Mutating a minibinder against a putative pre-16S rRNA nuclease

The target, a putative pre-16S rRNA nuclease from an Acidimicrobiales bacterium: MEPSEQRAGDRFAGRGLGIDLGAVRIGVALCDSNGTLATPYQTVSRSGNPNLDHQRLRALVEECDAAFVVIGVPYSLASGEIGPAAHSTLDEIEQIRRSFGEHVDVHLQDERLTSVTAEQRLTEMGIKGKRRKQLVDQIAAAVILQTWIDGETSGGSGHAHALGKG

The 82-residue starting binder: GPPPDPEDFPDLSEEQNKELLEVMIELLEPMKSQAEKKGDDDHKEQIEELLELAKNGVNQENVKKLWKMLIELLREYEESAQ

Backbone model:
Amino acid sequence: MEPSEQRAGDRFAGRGLGIDLGAVRIGVALCDSNGTLATPYQTVSRSGNPNLDHQRLRALVEECDAAFVVIGVPYSLASGEIGPAAHSTLDEIEQIRRSFGEHVDVHLQDERLTSVTAEQRLTEMGIKGKRRKQLVDQIAAAVILQTWIDGETSGGSGHAHALGKG
Amino acid sequence: GPPPDPEDFPDLSEEQNKELLEVMIELLEPMKSQAEKKGDDDHKEQIEELLELAKNGVNQENVKKLWKMLIELLREYEESAQ
Repeated sequence: MEPSEQRAGDRFAGRGLGIDLGAVRIGVALCDSNGTLATPYQTVSRSGNPNLDHQRLRALVEECDAAFVVIGVPYSLASGEIGPAAHSTLDEIEQIRRSFGEHVDVHLQDERLTSVTAEQRLTEMGIKGKRRKQLVDQIAAAVILQTWIDGETSGGSGHAHALGKG
Repeated sequence: GPPPDPEDFPDLSEEQNKELLEVMIELLEPMKSQAEKKGDDDHKEQIEELLELAKNGVNQENVKKLWKMLIELLREYEESAQ
């Protein structure tokens, strides 16, 4: 019997989470083990205690049995320098890695482009209500996760390329 | 192999679907205005399609479809902002 190659088409070792580390709220999105679509999942309100916030994120990882997470970083390292916002985010990511443990792969998604979208959220949308703001955070996390998923598959999948855009 | 993953979109209550739909509309309206000001007819048409879809109401199938289209649109905006 030779079913050792019979993985159910899984692209990843398990489900994944996208994480938007906001100053007030942390948005979280979810994808299946094939990376089909990033979807809204949860928001973690900043408690003032980063360790508690990270424990709450770990609980979400455990709830989903997530194999990986993708965390947005607000600046690129393309210039060879890291700005203050990217430094702060990278420091927190290291704390998060320690909290999650070795079995969860942590990936970074360059978000220099998402600063435009985030600024639009804060300035132009005028969204009222705590629950609605939480959904905006989850949408941002979904964009982070989806961008990473598509970047990991664009060369290998060939599917999005085959839609006729070179 | 491993057990099947859940559906690619969460099972939401009617209230949750309503809230998500309303947030998506609130994001789309300013985007439509910006596309109009820039003369970006292609994105304007995409946004109008999403807003028309939103009129089909808060059922799970409609919200899932709108979500997929919105995430794709937002990702394209992220890339074009370079």

The site combines a loop and strand of the target, T36 to P40, with a helical surface running from R132 to D150. The binder covers it with its N-terminal loop and helices 1 and 3. All structures and outcomes here come from prediction and may not reflect real binding. Every mutation is in the binder, and each mutant is compared with the working design, the best sequence so far.

Mutant 1 combines W67A and E76N in helix 3. W67 lies against the target's L37, T39, P40, I139 and A142 and hydrogen-bonds to the A38 backbone; E76 has no stable partner. With both mutations, engagement will likely be severely impaired. The model cannot place the binder reliably. Losing the large ring is the probable cause, though the mutations are not separated.

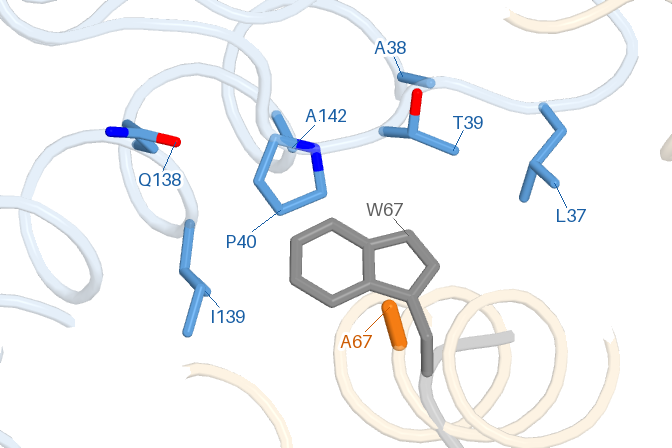
W67A beside target L37, T39, P40, I139 and A142, with the old side chain gray, the new one orange and the target blue. Here and below, any dashes link polar atoms that lie close in one sampled model; only those that persist from model to model count as bonds in the text.

Mutant 2 is I71V, shortening a helix 3 residue that rests on the target's Q146. It is predicted to underperform the working design. Valine keeps Q146 and adds V143, so the contacts do not explain the loss; isoleucine's extra carbon may fill the space better.

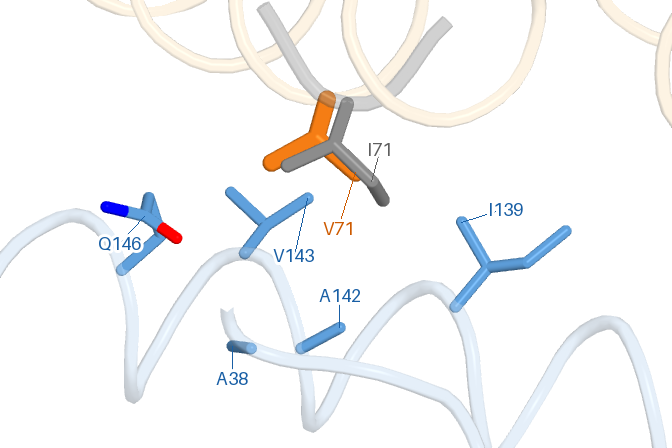
I71V near target A142, V143 and Q146.

Mutant 3 is E79F, late in helix 3, where glutamate only grazes the target's L113. The computed outcome is a loss. Phenylalanine finds no lasting partner, and binder V23 leaves target L135. The ring apparently adds hydrophobic surface with nowhere to bury it.

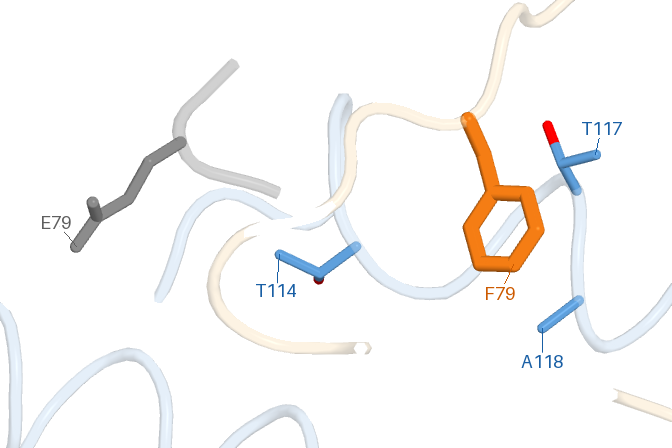
E79F near target T114, T117 and A118, with the old binder overlaid on the new pose.

Mutant 4 pairs D8G with W67A. Loop residue D8 leans on the target's T36, while W67 bridges L37–P40 and the I139 helix. Against the working design, it loses heavily on predicted affinity. Neither new residue holds the target, the binder shifts, and its P10 leaves target T39. Suspicion again falls on removing tryptophan.

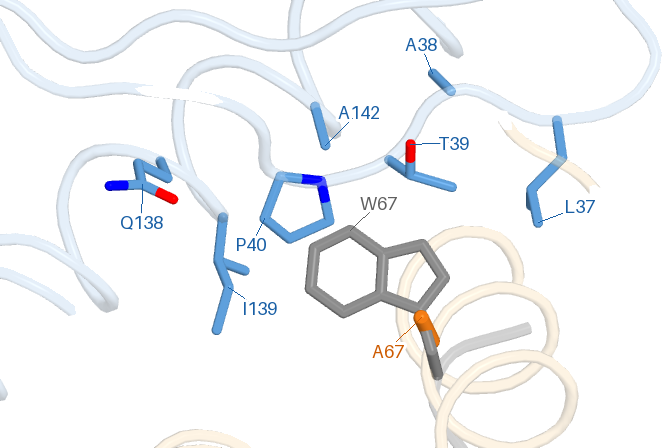
W67A facing target L37, T39, P40 and I139.

Mutant 5 combines P6G and E22T. Loop residue P6 brushes the target's R15, and E22 in helix 1 forms a salt bridge with target R132. If both were made, binding would probably improve. G6 only skims target D32 and T22 only skims R132, but the binder repositions and its P2 gains target Y41, E63 and C64. Glycine may free the loop to reach them, although neither mutation is tested alone. This becomes the working design.

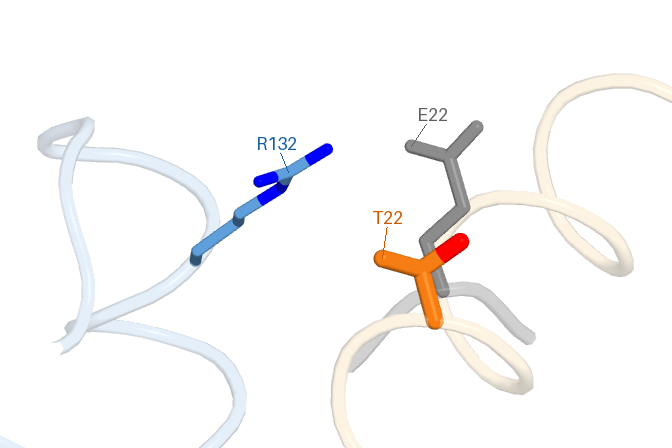
E22T beside target R132.

Mutant 6 is W67L, putting a smaller hydrophobic group in place of the ring that spans the target's L37–P40, I139 and A142. This lowers predicted affinity. Leucine retains only T39 and P40 and has no side-chain donor for the A38 hydrogen bond. Hydrophobicity alone seems insufficient here.

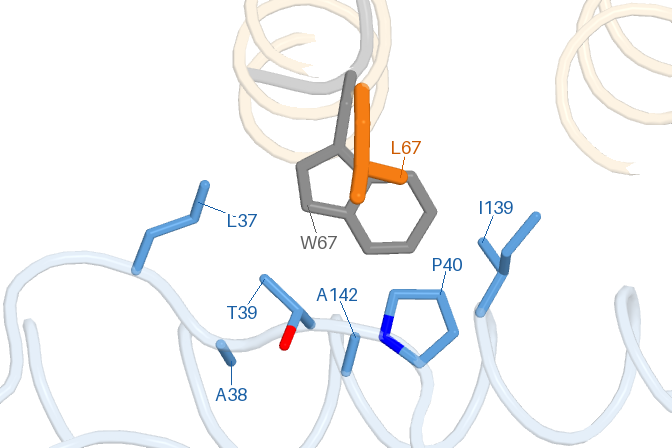
W67L among target A38, T39, P40, I139 and A142.

Mutant 7 carries P10T and V23Y. Loop residue P10 sits on the target's T39, and V23 in helix 1 meets target R132 and L135. With these mutations, engagement will likely be greatly impaired. The binder moves, T10 loses its hold, and Y23 keeps only L135. A slacker loop or an oversized ring could each be responsible.

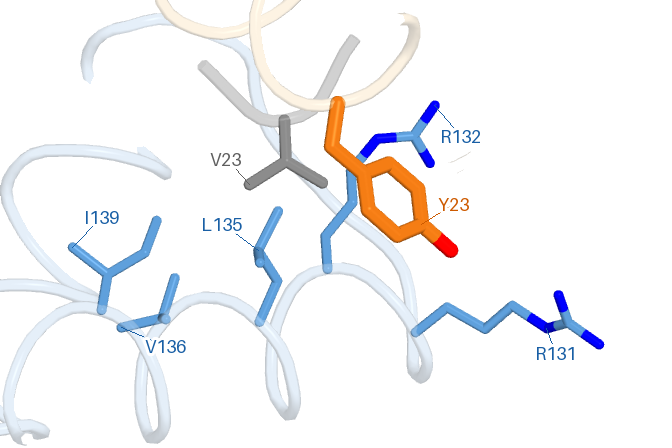
V23Y near target R131, R132 and L135.

Mutant 8 is Y77F, removing the hydroxyl from a helix 3 residue that touches the target's V116. It is predicted to roughly match the working design. Phenylalanine has just a glancing contact with target S115, while binder E78 gains target L113. The hydroxyl appears to matter little, and tyrosine stays.

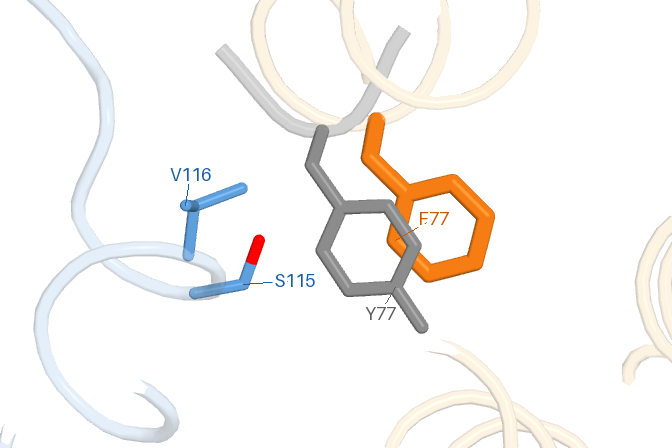
Y77F beside target S115 and V116.

Mutant 9 joins D5N to W67A. Loop residue D5 touches the target's R15, hydrogen-bonds to S33 and lies near the like-charged D32; W67 occupies its site between L37 and A142. The computed outcome is a large loss. N5 keeps R15 and S33, sheds the repulsion and gains a backbone hydrogen bond with target R7, but A67 holds nothing and the binder shifts. Any benefit from asparagine is probably swamped by the missing ring.

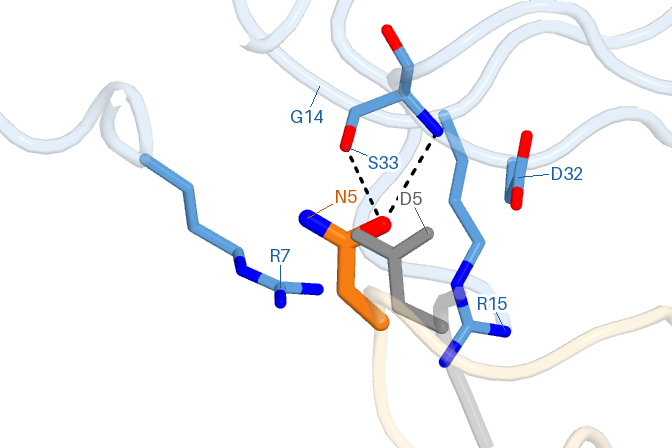
D5N near target R7, R15, D32 and S33.

Mutant 10 is F9M with P10D, replacing two loop residues that rest on the target's T39. Against the working design, it loses badly on predicted affinity. In a shifted pose, M9 and D10 merely brush target D32 and L37, respectively. The two rings probably offer T39 a firm nonpolar surface that this flexible, charged pair cannot.

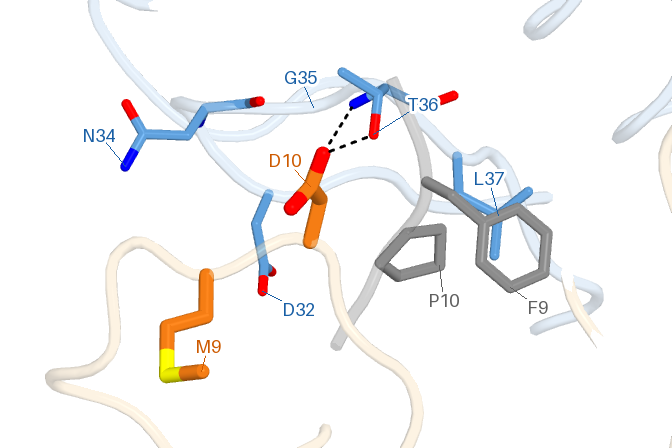
F9M and P10D near target D32, T36 and L37, with the old binder overlaid on the new pose.

Mutant 11 is K38L, at a helix 1 position with no regular target partner. If it were made, binding would probably be about the same. Leucine also stays clear of the target, which likely explains the indifference. The mutation is not kept.

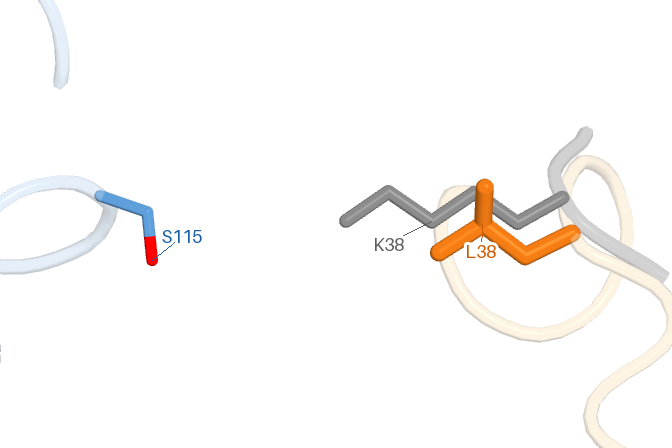
K38L with target S115.

Mutant 12 is R75Q in helix 3. Arginine lies along the target's Q146, T147 and D150, forming a salt bridge with the last. The mutation raises predicted affinity. Glutamine hydrogen-bonds to T147 and D150, and binder E72 no longer sits close to the like-charged D150. A shorter, neutral amide may fit this polar patch better than a long, charged chain. R75Q joins P6G and E22T in the working design.

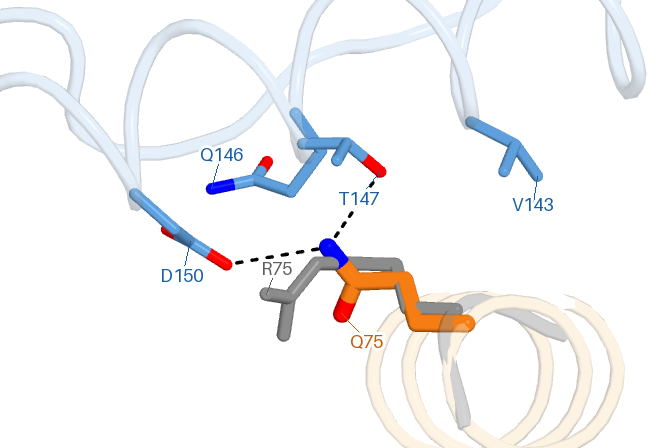
R75Q beside target Q146, T147 and D150.

Mutant 13 places L27D and Q34E in helix 1. L27 nestles against the target's I127, while Q34 has no consistent contact. With both, engagement will likely be much weaker. D27 forms a salt bridge with target R132 and E34 grazes R121, but binder L27's contact with I127 is gone, as is E26's. The salt bridge may not repay lost hydrophobic packing, though Q34E could contribute.

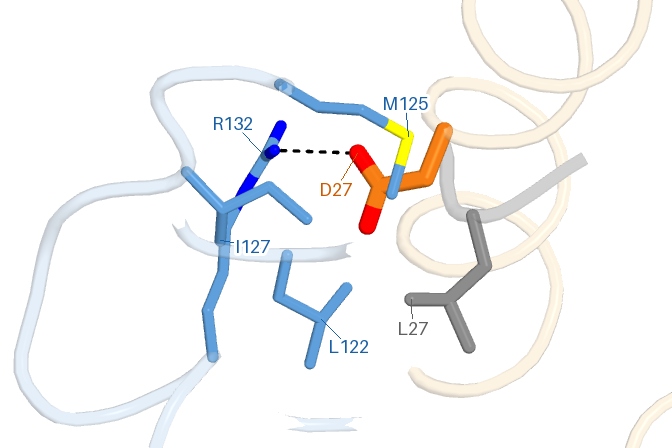
L27D near target M125, I127 and R132, with the old binder overlaid on the new pose.

Mutant 14 combines P3Q and I71Y. Loop residue P3 touches the target's L30 and hydrogen-bonds through its backbone to R15; I71 rests on target Q146. It is predicted to fall far short of the working design. Y71 adds target V143 and a hydrogen bond to D150, but the binder shifts, Q3 detaches, and P2 loses Y41, E63 and C64. The released N-terminus plausibly accounts for this, whichever mutation dislodges it.

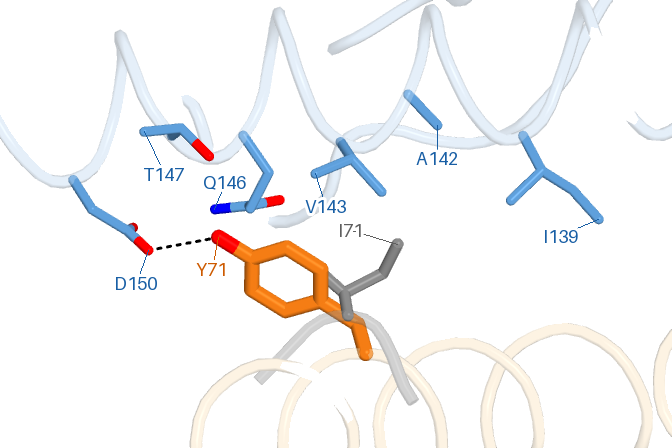
I71Y near target V143, Q146 and D150.

Mutant 15 pairs D8W with V23Y. D8 touches the target's T36, and V23 its R132 and L135. The computed outcome is a large loss. W8 adds L37, and Y23 trades R132 for R131, while binder P3 loses target L30 and Q75 its bond to T147. Both V23Y mutants fare poorly, suggesting that tyrosine is too bulky, although it is never tested alone.

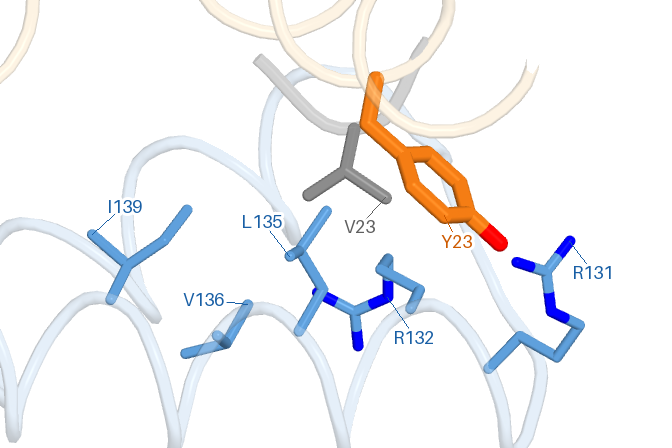
V23Y beside target R131, R132 and L135.

Mutant 16 is P4I, at a loop position that only brushes the target's R15. Against the working design, it loses on predicted affinity. Isoleucine makes no lasting contact, and binder P2 slips off target Y41 and C64. Proline probably helps by holding its neighbors in place.

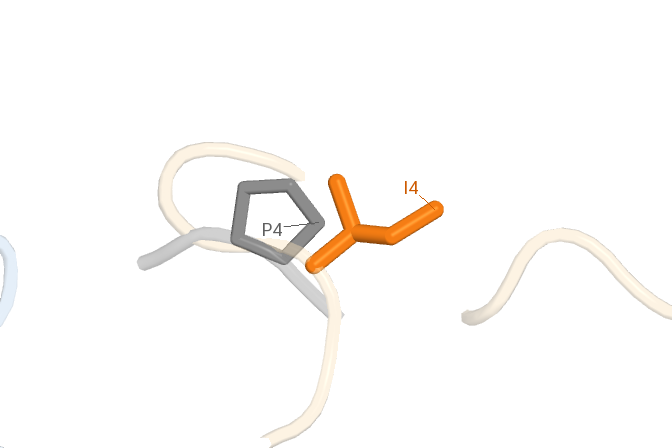
P4I, with no target residue close enough to be drawn.

The best design overall is mutant 12, carrying P6G, E22T and R75Q. It is predicted to bind far better than the starting binder, with a confidently modelled interface.

Its sequence: GPPPDGEDFPDLSEEQNKELLTVMIELLEPMKSQAEKKGDDDHKEQIEELLELAKNGVNQENVKKLWKMLIELLQEYEESAQ

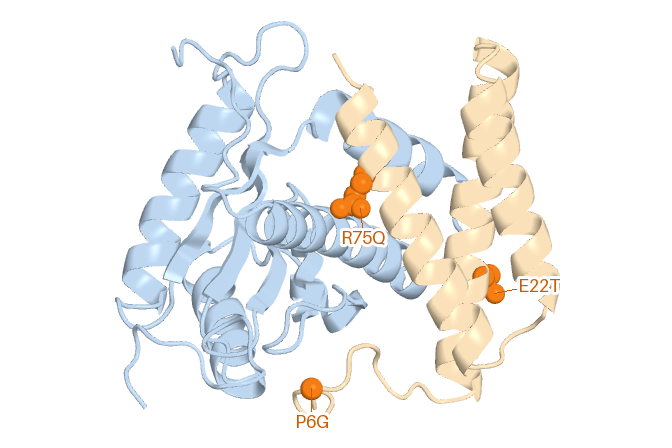
The final complex, with the target pale blue, the binder pale orange and side chains that differ from the start as orange spheres.

The predictions favor tryptophan at binder position 67, large enough to span the target's L37–P40, I139 and A142 and able to hydrogen-bond to A38. Nearby, they favor isoleucine at 71 against target Q146 and glutamine at 75 for T147 and D150. In the binder's loop, they favor prolines at 2 to 4, which reach or support contacts with target R15, L30 and Y41, and nonpolar rings at 9 and 10 over T39. Glycine at 6 and threonine at 22 are supported only as a pair. On weaker evidence from double mutants, helix 1 suits aliphatic residues at 23 and 27, facing target L135 and I127. The changes to avoid are shrinking 67 or 71, loosening the N-terminal prolines, placing phenylalanine at 79 and, probably, adding bulk at 23 or charge at 27.